# A nanobody against a barstar family protein

A phenylalanine on a β-strand sits at the heart of this site on a barstar family protein from Bradyrhizobium, with a proline-containing loop before it and a helix nearby.

Target: MTSKAALLATLAAQLGLPDYFGNTWDAFEECIRDLSWLPHGPVFVAHADVPLISDVSNAMTYVAILNDAVCKMSRSADHPLSVAFPPQYRDQVMWLLRADHARRT

Starting nanobody: QVQLVESGGGLVQPGGSLRLSCAASGFTISYYLMGWYRQAPGKQRELVARFFRDLGTEYADSVKGRFTISGDNAKNTVYLQMNSLKPEDTAVYYCNAGYVIGDGLPPGPNYWGQGTQVTVSS

Numbering is sequential along each chain and follows no antibody scheme. The binder's CDR3 pairs with the target's backbone at Pro42, Phe44 and Ala46, while binder Leu33, Phe52 and Val100 gather around target Phe44.

Every structure and effect here is computed, and none has been confirmed by experiment. Each mutant is made from, and compared with, the incumbent, the best design so far.

## The strand and its neighbouring helix

With histidine in place of Phe52 in CDR2, predicted binding is far worse than the starting design's. Phe52 lies against target Phe44 and Ala46, and the mutant cannot be placed reliably. A smaller, more polar ring probably suits this greasy surface poorly.

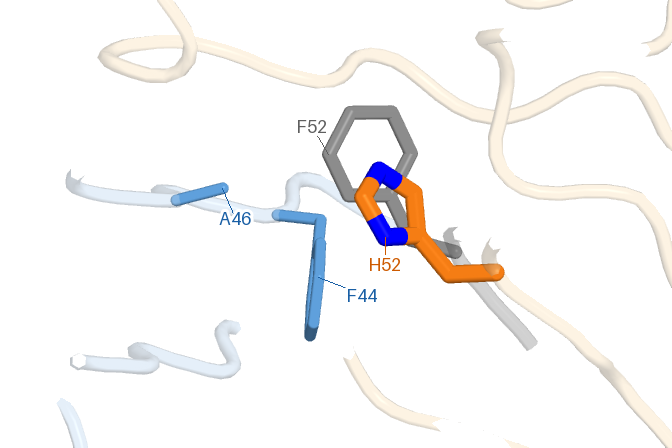
Histidine in place of Phe52 beside target Phe44 and Ala46, with the old side chain gray, the new one orange and the target's residues blue. Only one of the repeated predictions is pictured each time, with dashes for its possible hydrogen bonds; a bond that most other predictions lack is treated as absent in the text.

Methionine in place of Ile101 in CDR3 is expected to leave the nanobody far less able to bind. Ile101 touches target Gln14, Leu15 and Val45, between helix and strand, and pairs with the strand's backbone. No dependable complex emerges with methionine, whose flexible chain may fit less snugly.

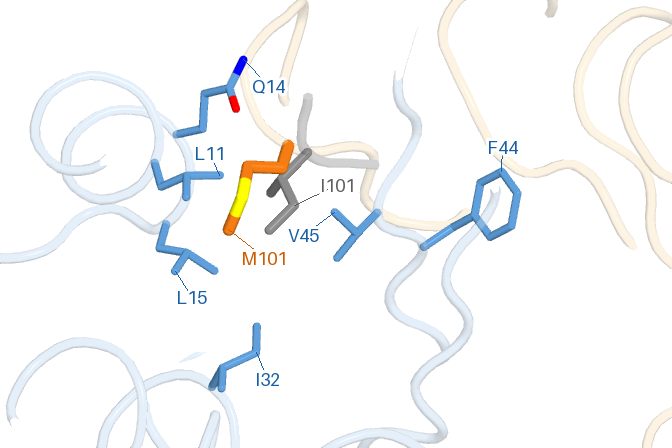
Methionine in place of Ile101, laid onto the earlier pose near target Leu11, Gln14, Leu15 and Val45.

## Around the target's Pro42

Together, histidine in place of Phe52 and glycine in place of Asn110 greatly loosen predicted binding. Asn110, in CDR3, touches target Gly41 and hydrogen-bonds to the Pro42 backbone. The mutant's placement is uncertain, as it is with the histidine alone.

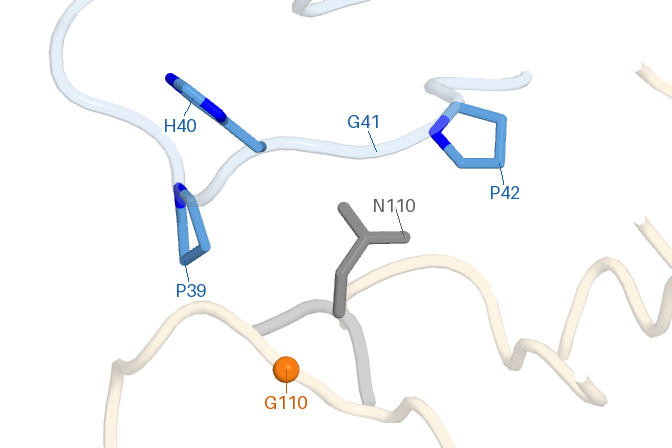
Glycine in place of Asn110, laid onto the earlier pose beside target Pro39 to Pro42.

With only glycine in place of Asn110, the nanobody is expected to bind less avidly than the incumbent. The asparagine's contacts vanish and binder Tyr37 leaves target Pro42, although Ile101 gains target Leu11. In this background, the asparagine may help secure the target loop.

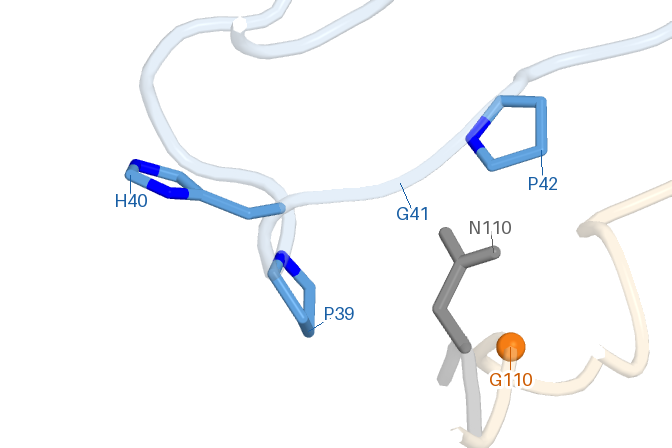
Glycine in place of Asn110 beside target Pro39 to Pro42.

Arginine in place of Tyr32 with alanine in place of Gly98 gives a far better prediction, and this mutant becomes the incumbent. Neither residue at binder position 32 makes steady contact, but Ala98 rests on target Pro42, which glycine only grazes. Binder Gln44 gains target Ala77, and Asp103 and Gly104 add hydrogen bonds to the target's backbone, while Phe52 and Leu55 lose target Ala46 and Pro86, respectively. The methyl group plausibly fills a gap, though this mutant cannot separate the two changes.

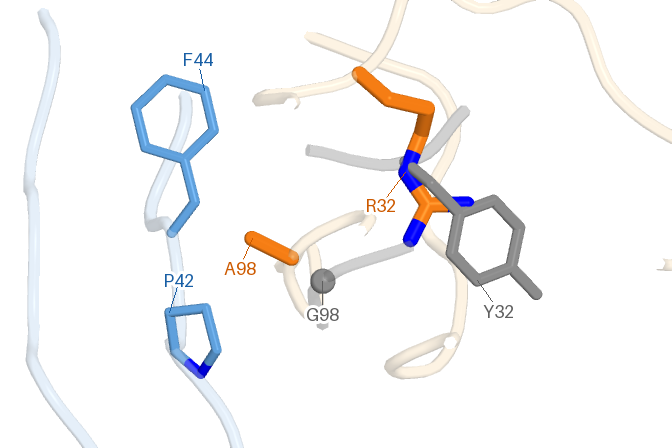
Alanine in place of Gly98 and arginine in place of Tyr32, with target Pro42 and Phe44.

## CDR2 and CDR3 along the strand

Tyrosine in place of Asp103 is predicted to leave the binder less able to bind. It removes a negative charge near target Asp49 and reaches target Thr2, Leu7, His47 and Pro51. However, binder Gly104 loses its bond to target Ala46, and Leu105 leaves target Phe44. The new contacts may not repay that rearrangement.

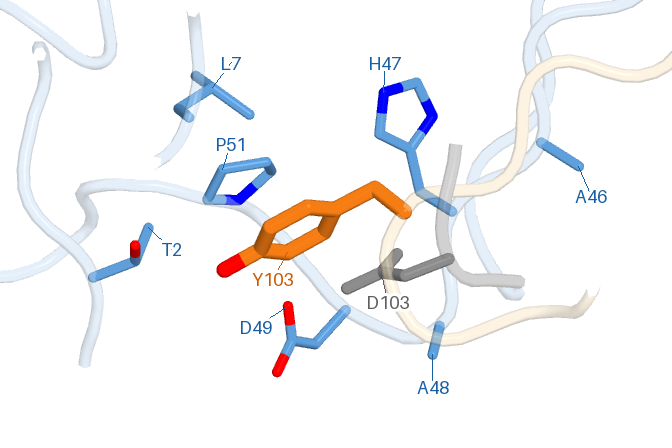
Tyrosine in place of Asp103 among target Thr2, Leu7, His47, Asp49 and Pro51.

Built into the incumbent, isoleucine in place of Thr57 roughly preserves predicted binding. Neither side chain at this CDR2 position steadily meets the target, and the change is not kept.

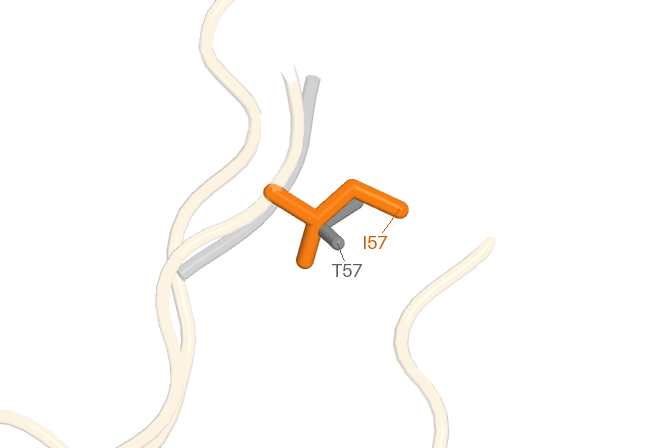
Isoleucine in place of Thr57, with the old binder laid onto the new pose and no target residue close enough to draw.

Histidine in place of Phe52 with glycine in place of Asn110, now in the Ala98 background, is expected to give far less avid binding than the incumbent. The replaced residues touch target Phe44 and the Pro42 loop, and again the mutant finds no trustworthy placement.

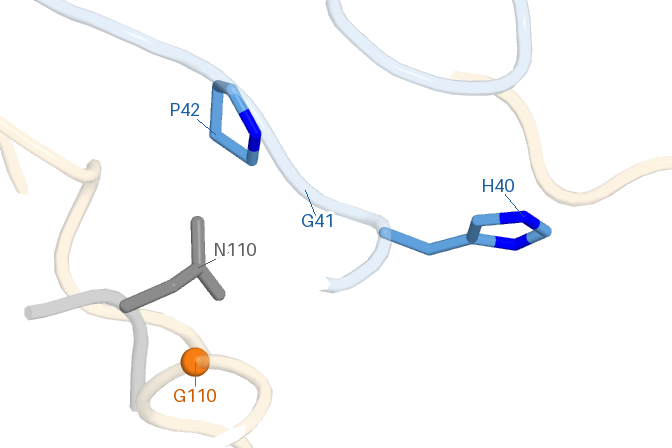
Glycine in place of Asn110, laid onto the earlier pose beside target His40, Gly41 and Pro42.

For valine in place of Ile101 with tyrosine in place of Leu105, the prediction is far worse. The shorter valine keeps the backbone pairing but misses target Leu11. Tyr105 trades target Phe44 for His47, and binder Gly104 loses its strand bond. Either change could be responsible.

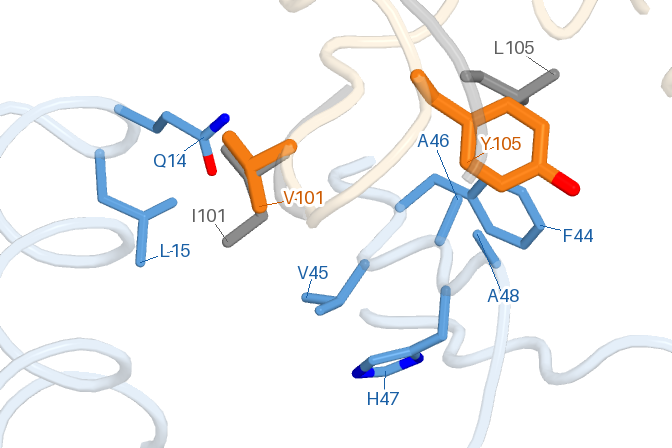
Valine in place of Ile101 and tyrosine in place of Leu105, with target Gln14, Leu15 and Phe44 to Ala48.

Serine in place of Gly102 with tyrosine in place of Asn110 is predicted to leave the nanobody much less able to bind. The Gly102 backbone hydrogen-bonds to target Gln14, and Asn110 meets the Pro42 loop. Either larger residue might crowd its site, but the mutant's structure is too uncertain to tell.

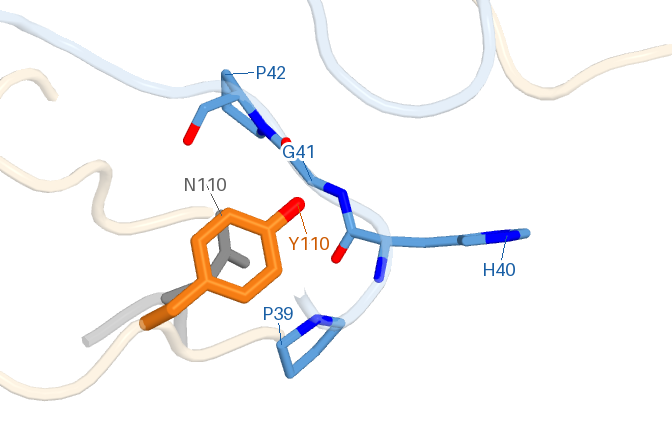
Tyrosine in place of Asn110, laid onto the earlier pose beside target Pro39 to Pro42.

Introducing phenylalanine in place of Gly104 sharply loosens modelled binding. The backbone bond to target Ala46 survives, and the ring covers target Ala46, His47 and Ala48. Yet binder Leu105 loses target Phe44 and Ala46, suggesting that the ring displaces a more useful neighbour.

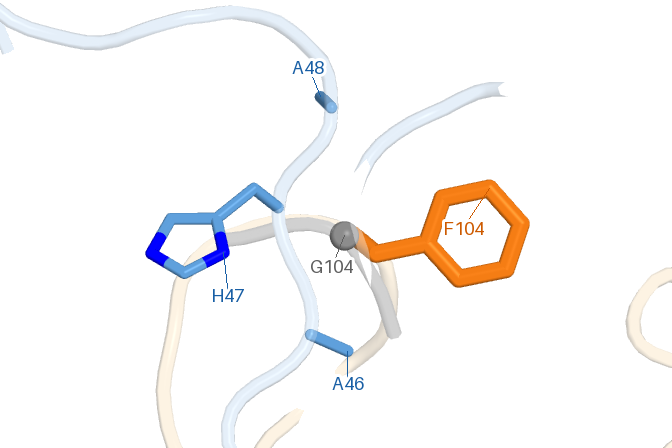
Phenylalanine in place of Gly104 beside target Ala46, His47 and Ala48.

The mutant with serine in place of Leu33 and glutamine in place of Leu55 is expected to bind far less avidly. Ser33 still touches target Phe44, but offers less nonpolar surface. Where Leu55 only brushes target Pro87, Gln55 meets target Ala84 to Pro86 and bonds to the His47 backbone. Binder Tyr99 also loses its backbone bond to target Pro42. Neither change can be blamed alone.

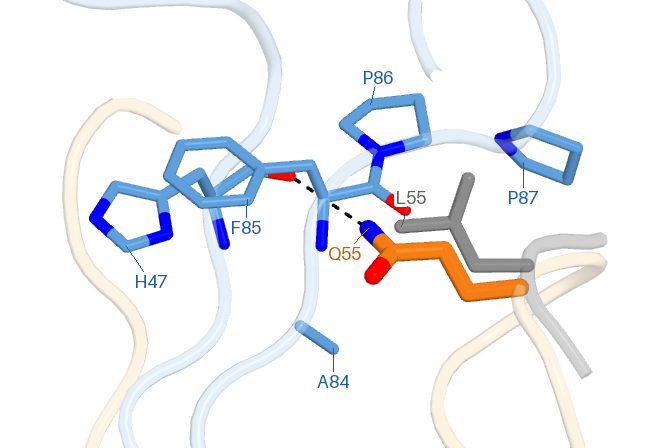
Glutamine in place of Leu55 near target His47 and Ala84 to Pro87, with the old binder laid onto the new pose.

Aspartate in place of Gly56 gives better predicted binding and joins the incumbent. Neither residue at this CDR2 position touches the target consistently, so the contacts do not explain the gain.

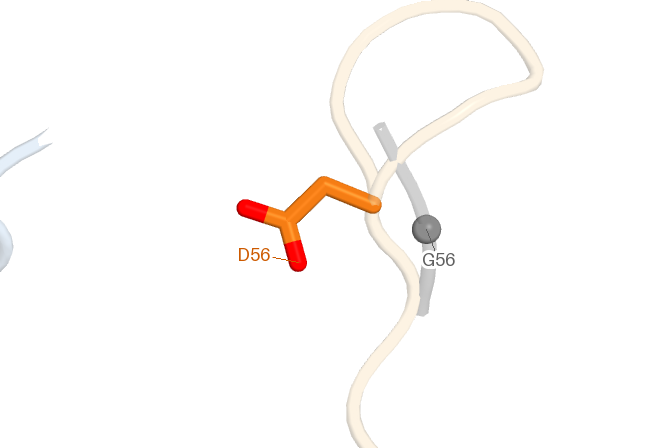
Aspartate in place of Gly56, with no target residue close enough to draw.

## From the Pro42 loop to the helix

Glycine in place of Ala98 is predicted to leave the binder far less able to bind. Contact with target Pro42 fades, and binder Gly104 and Leu105 lose their hold on the strand. Because Arg32 stays, this reversal isolates the value of alanine's methyl group, which may help seat CDR3.

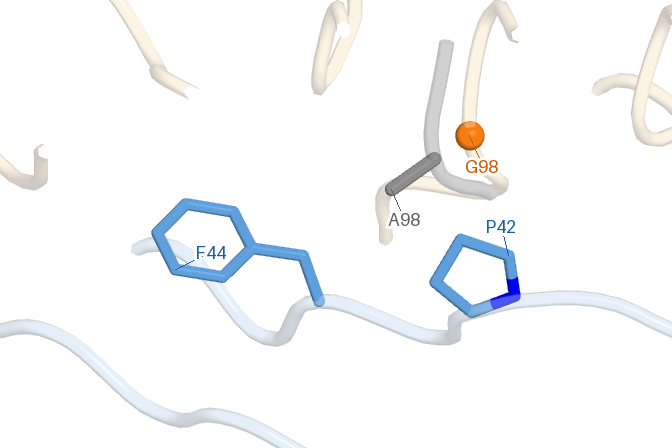
Glycine in place of Ala98 beside target Pro42 and Phe44.

Engineered into the incumbent, tyrosine in place of Pro107 greatly weakens predicted binding. Proline only skims target Gln14, whereas tyrosine lies against it and bonds to its backbone. Binder Ile101, however, loses target Leu11. That loss, or the loss of proline's rigidity, may outweigh the new bond.

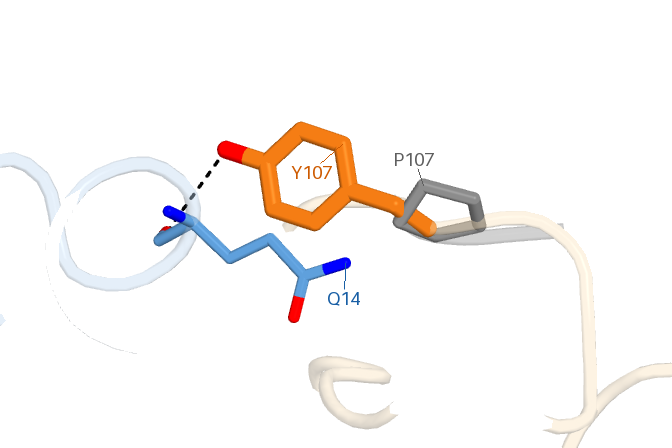
Tyrosine in place of Pro107 beside target Gln14.

With glycine in place of Asn110, the nanobody is now expected to bind more avidly than the incumbent, and the change is kept. Contacts with target Gly41 and Pro42 disappear as before, but binder Tyr37 stays on Pro42, and Pro107 settles against target Gln14. The same change hurts the starting design, so background matters. Perhaps Ala98 now secures the loop, though Arg32 and Asp56 also differ.

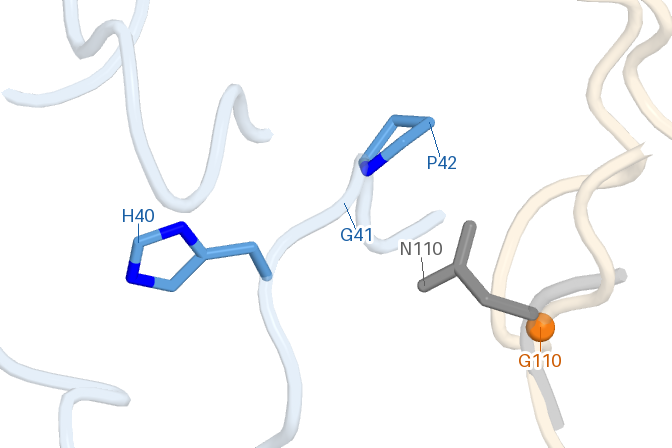
Glycine in place of Asn110 beside target His40, Gly41 and Pro42.

With aspartate in place of both Leu33 and Gly102, the prediction is far worse. The original residues meet target Phe44 and Gln14, respectively, and the mutant has no reliable bound arrangement. Burying a charge at either position could be costly.

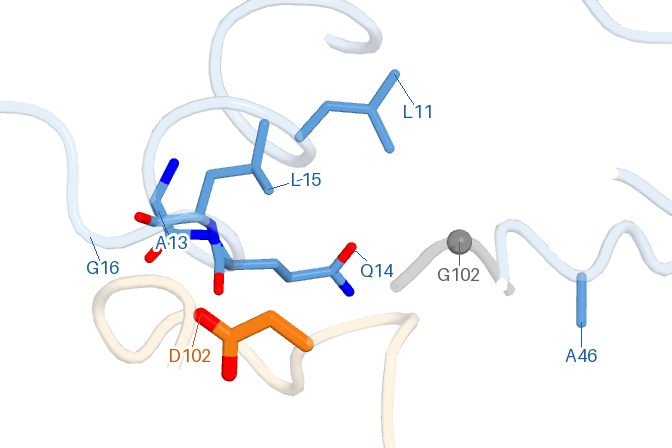
Aspartate in place of Gly102, laid onto the earlier pose near target Leu11, Gln14, Leu15 and Ala46.

Phenylalanine in place of Ile101 is expected to leave the nanobody much less able to bind. The binder shifts, and residue 101 abandons its helix contacts and strand pairing for a patch including target Val63, Val70 and Phe85. The ring is probably too bulky for the original niche.

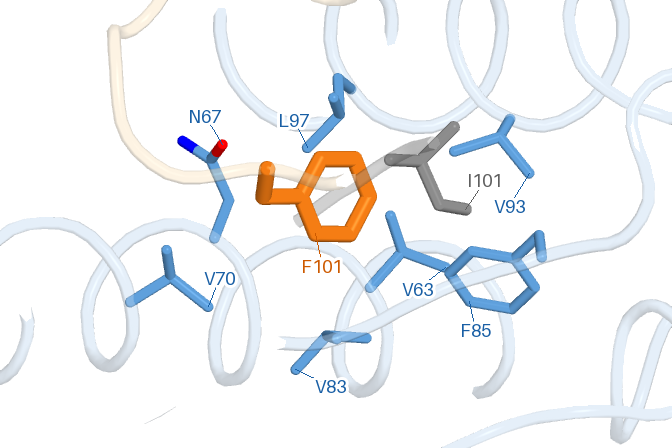
Phenylalanine in place of Ile101 near target Val63, Val70 and Phe85, with the old binder laid onto the new pose.

Putting isoleucine in place of Asn96 greatly loosens predicted binding. Asn96 rests against target Pro42, and the mutant cannot be positioned with confidence. A branched, nonpolar side chain may fit poorly at the base of CDR3.

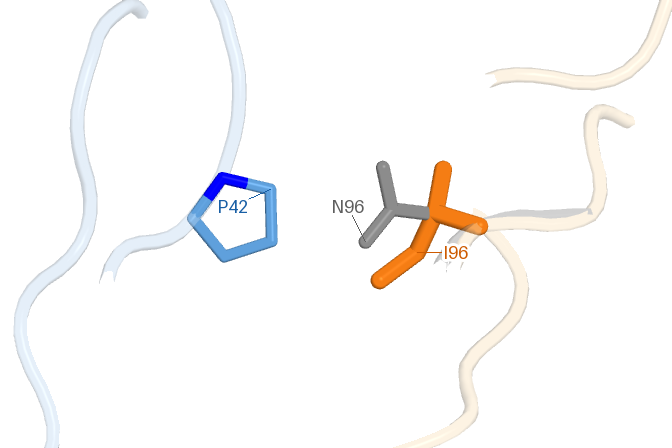
Isoleucine in place of Asn96, laid onto the earlier pose beside target Pro42.

## The whole interface

The best design carries arginine in place of Tyr32, aspartate in place of Gly56, alanine in place of Gly98 and glycine in place of Asn110. It is predicted to bind far better than the start, with a confidently modelled interface.

Final nanobody: QVQLVESGGGLVQPGGSLRLSCAASGFTISYRLMGWYRQAPGKQRELVARFFRDLDTEYADSVKGRFTISGDNAKNTVYLQMNSLKPEDTAVYYCNAAYVIGDGLPPGPGYWGQGTQVTVSS

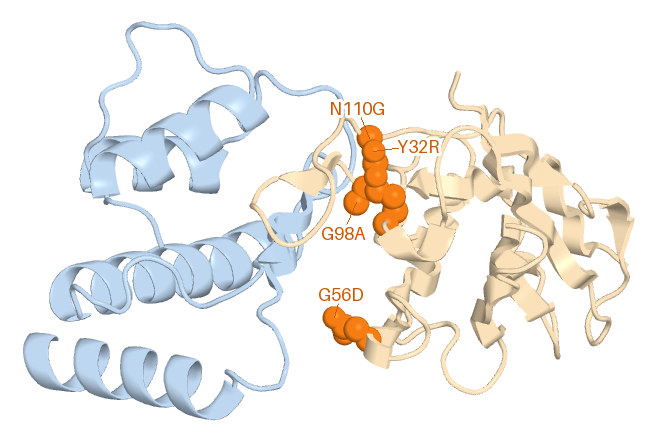
The final complex, with the target pale blue, the binder pale orange and the side chains that differ from the start as orange spheres.

The predictions favor a CDR3 that pairs with the target's backbone through Tyr99, Ile101, Asp103 and Gly104. Between the target's helix and strand, they prefer isoleucine at binder position 101 to methionine or phenylalanine. Target Phe44 is covered by the binder's nonpolar Leu33, Phe52 and Leu105, with the most direct evidence for Phe52. Against target Pro42, they favor alanine at binder position 98 and asparagine at 96. Binder Asp56 helps without steady contact, and Gly110 helps only with the other kept changes present.

They disfavor histidine at binder position 52 and aromatic rings at 103, 104 and 107, where each ring gains contacts of its own while its neighbours lose theirs.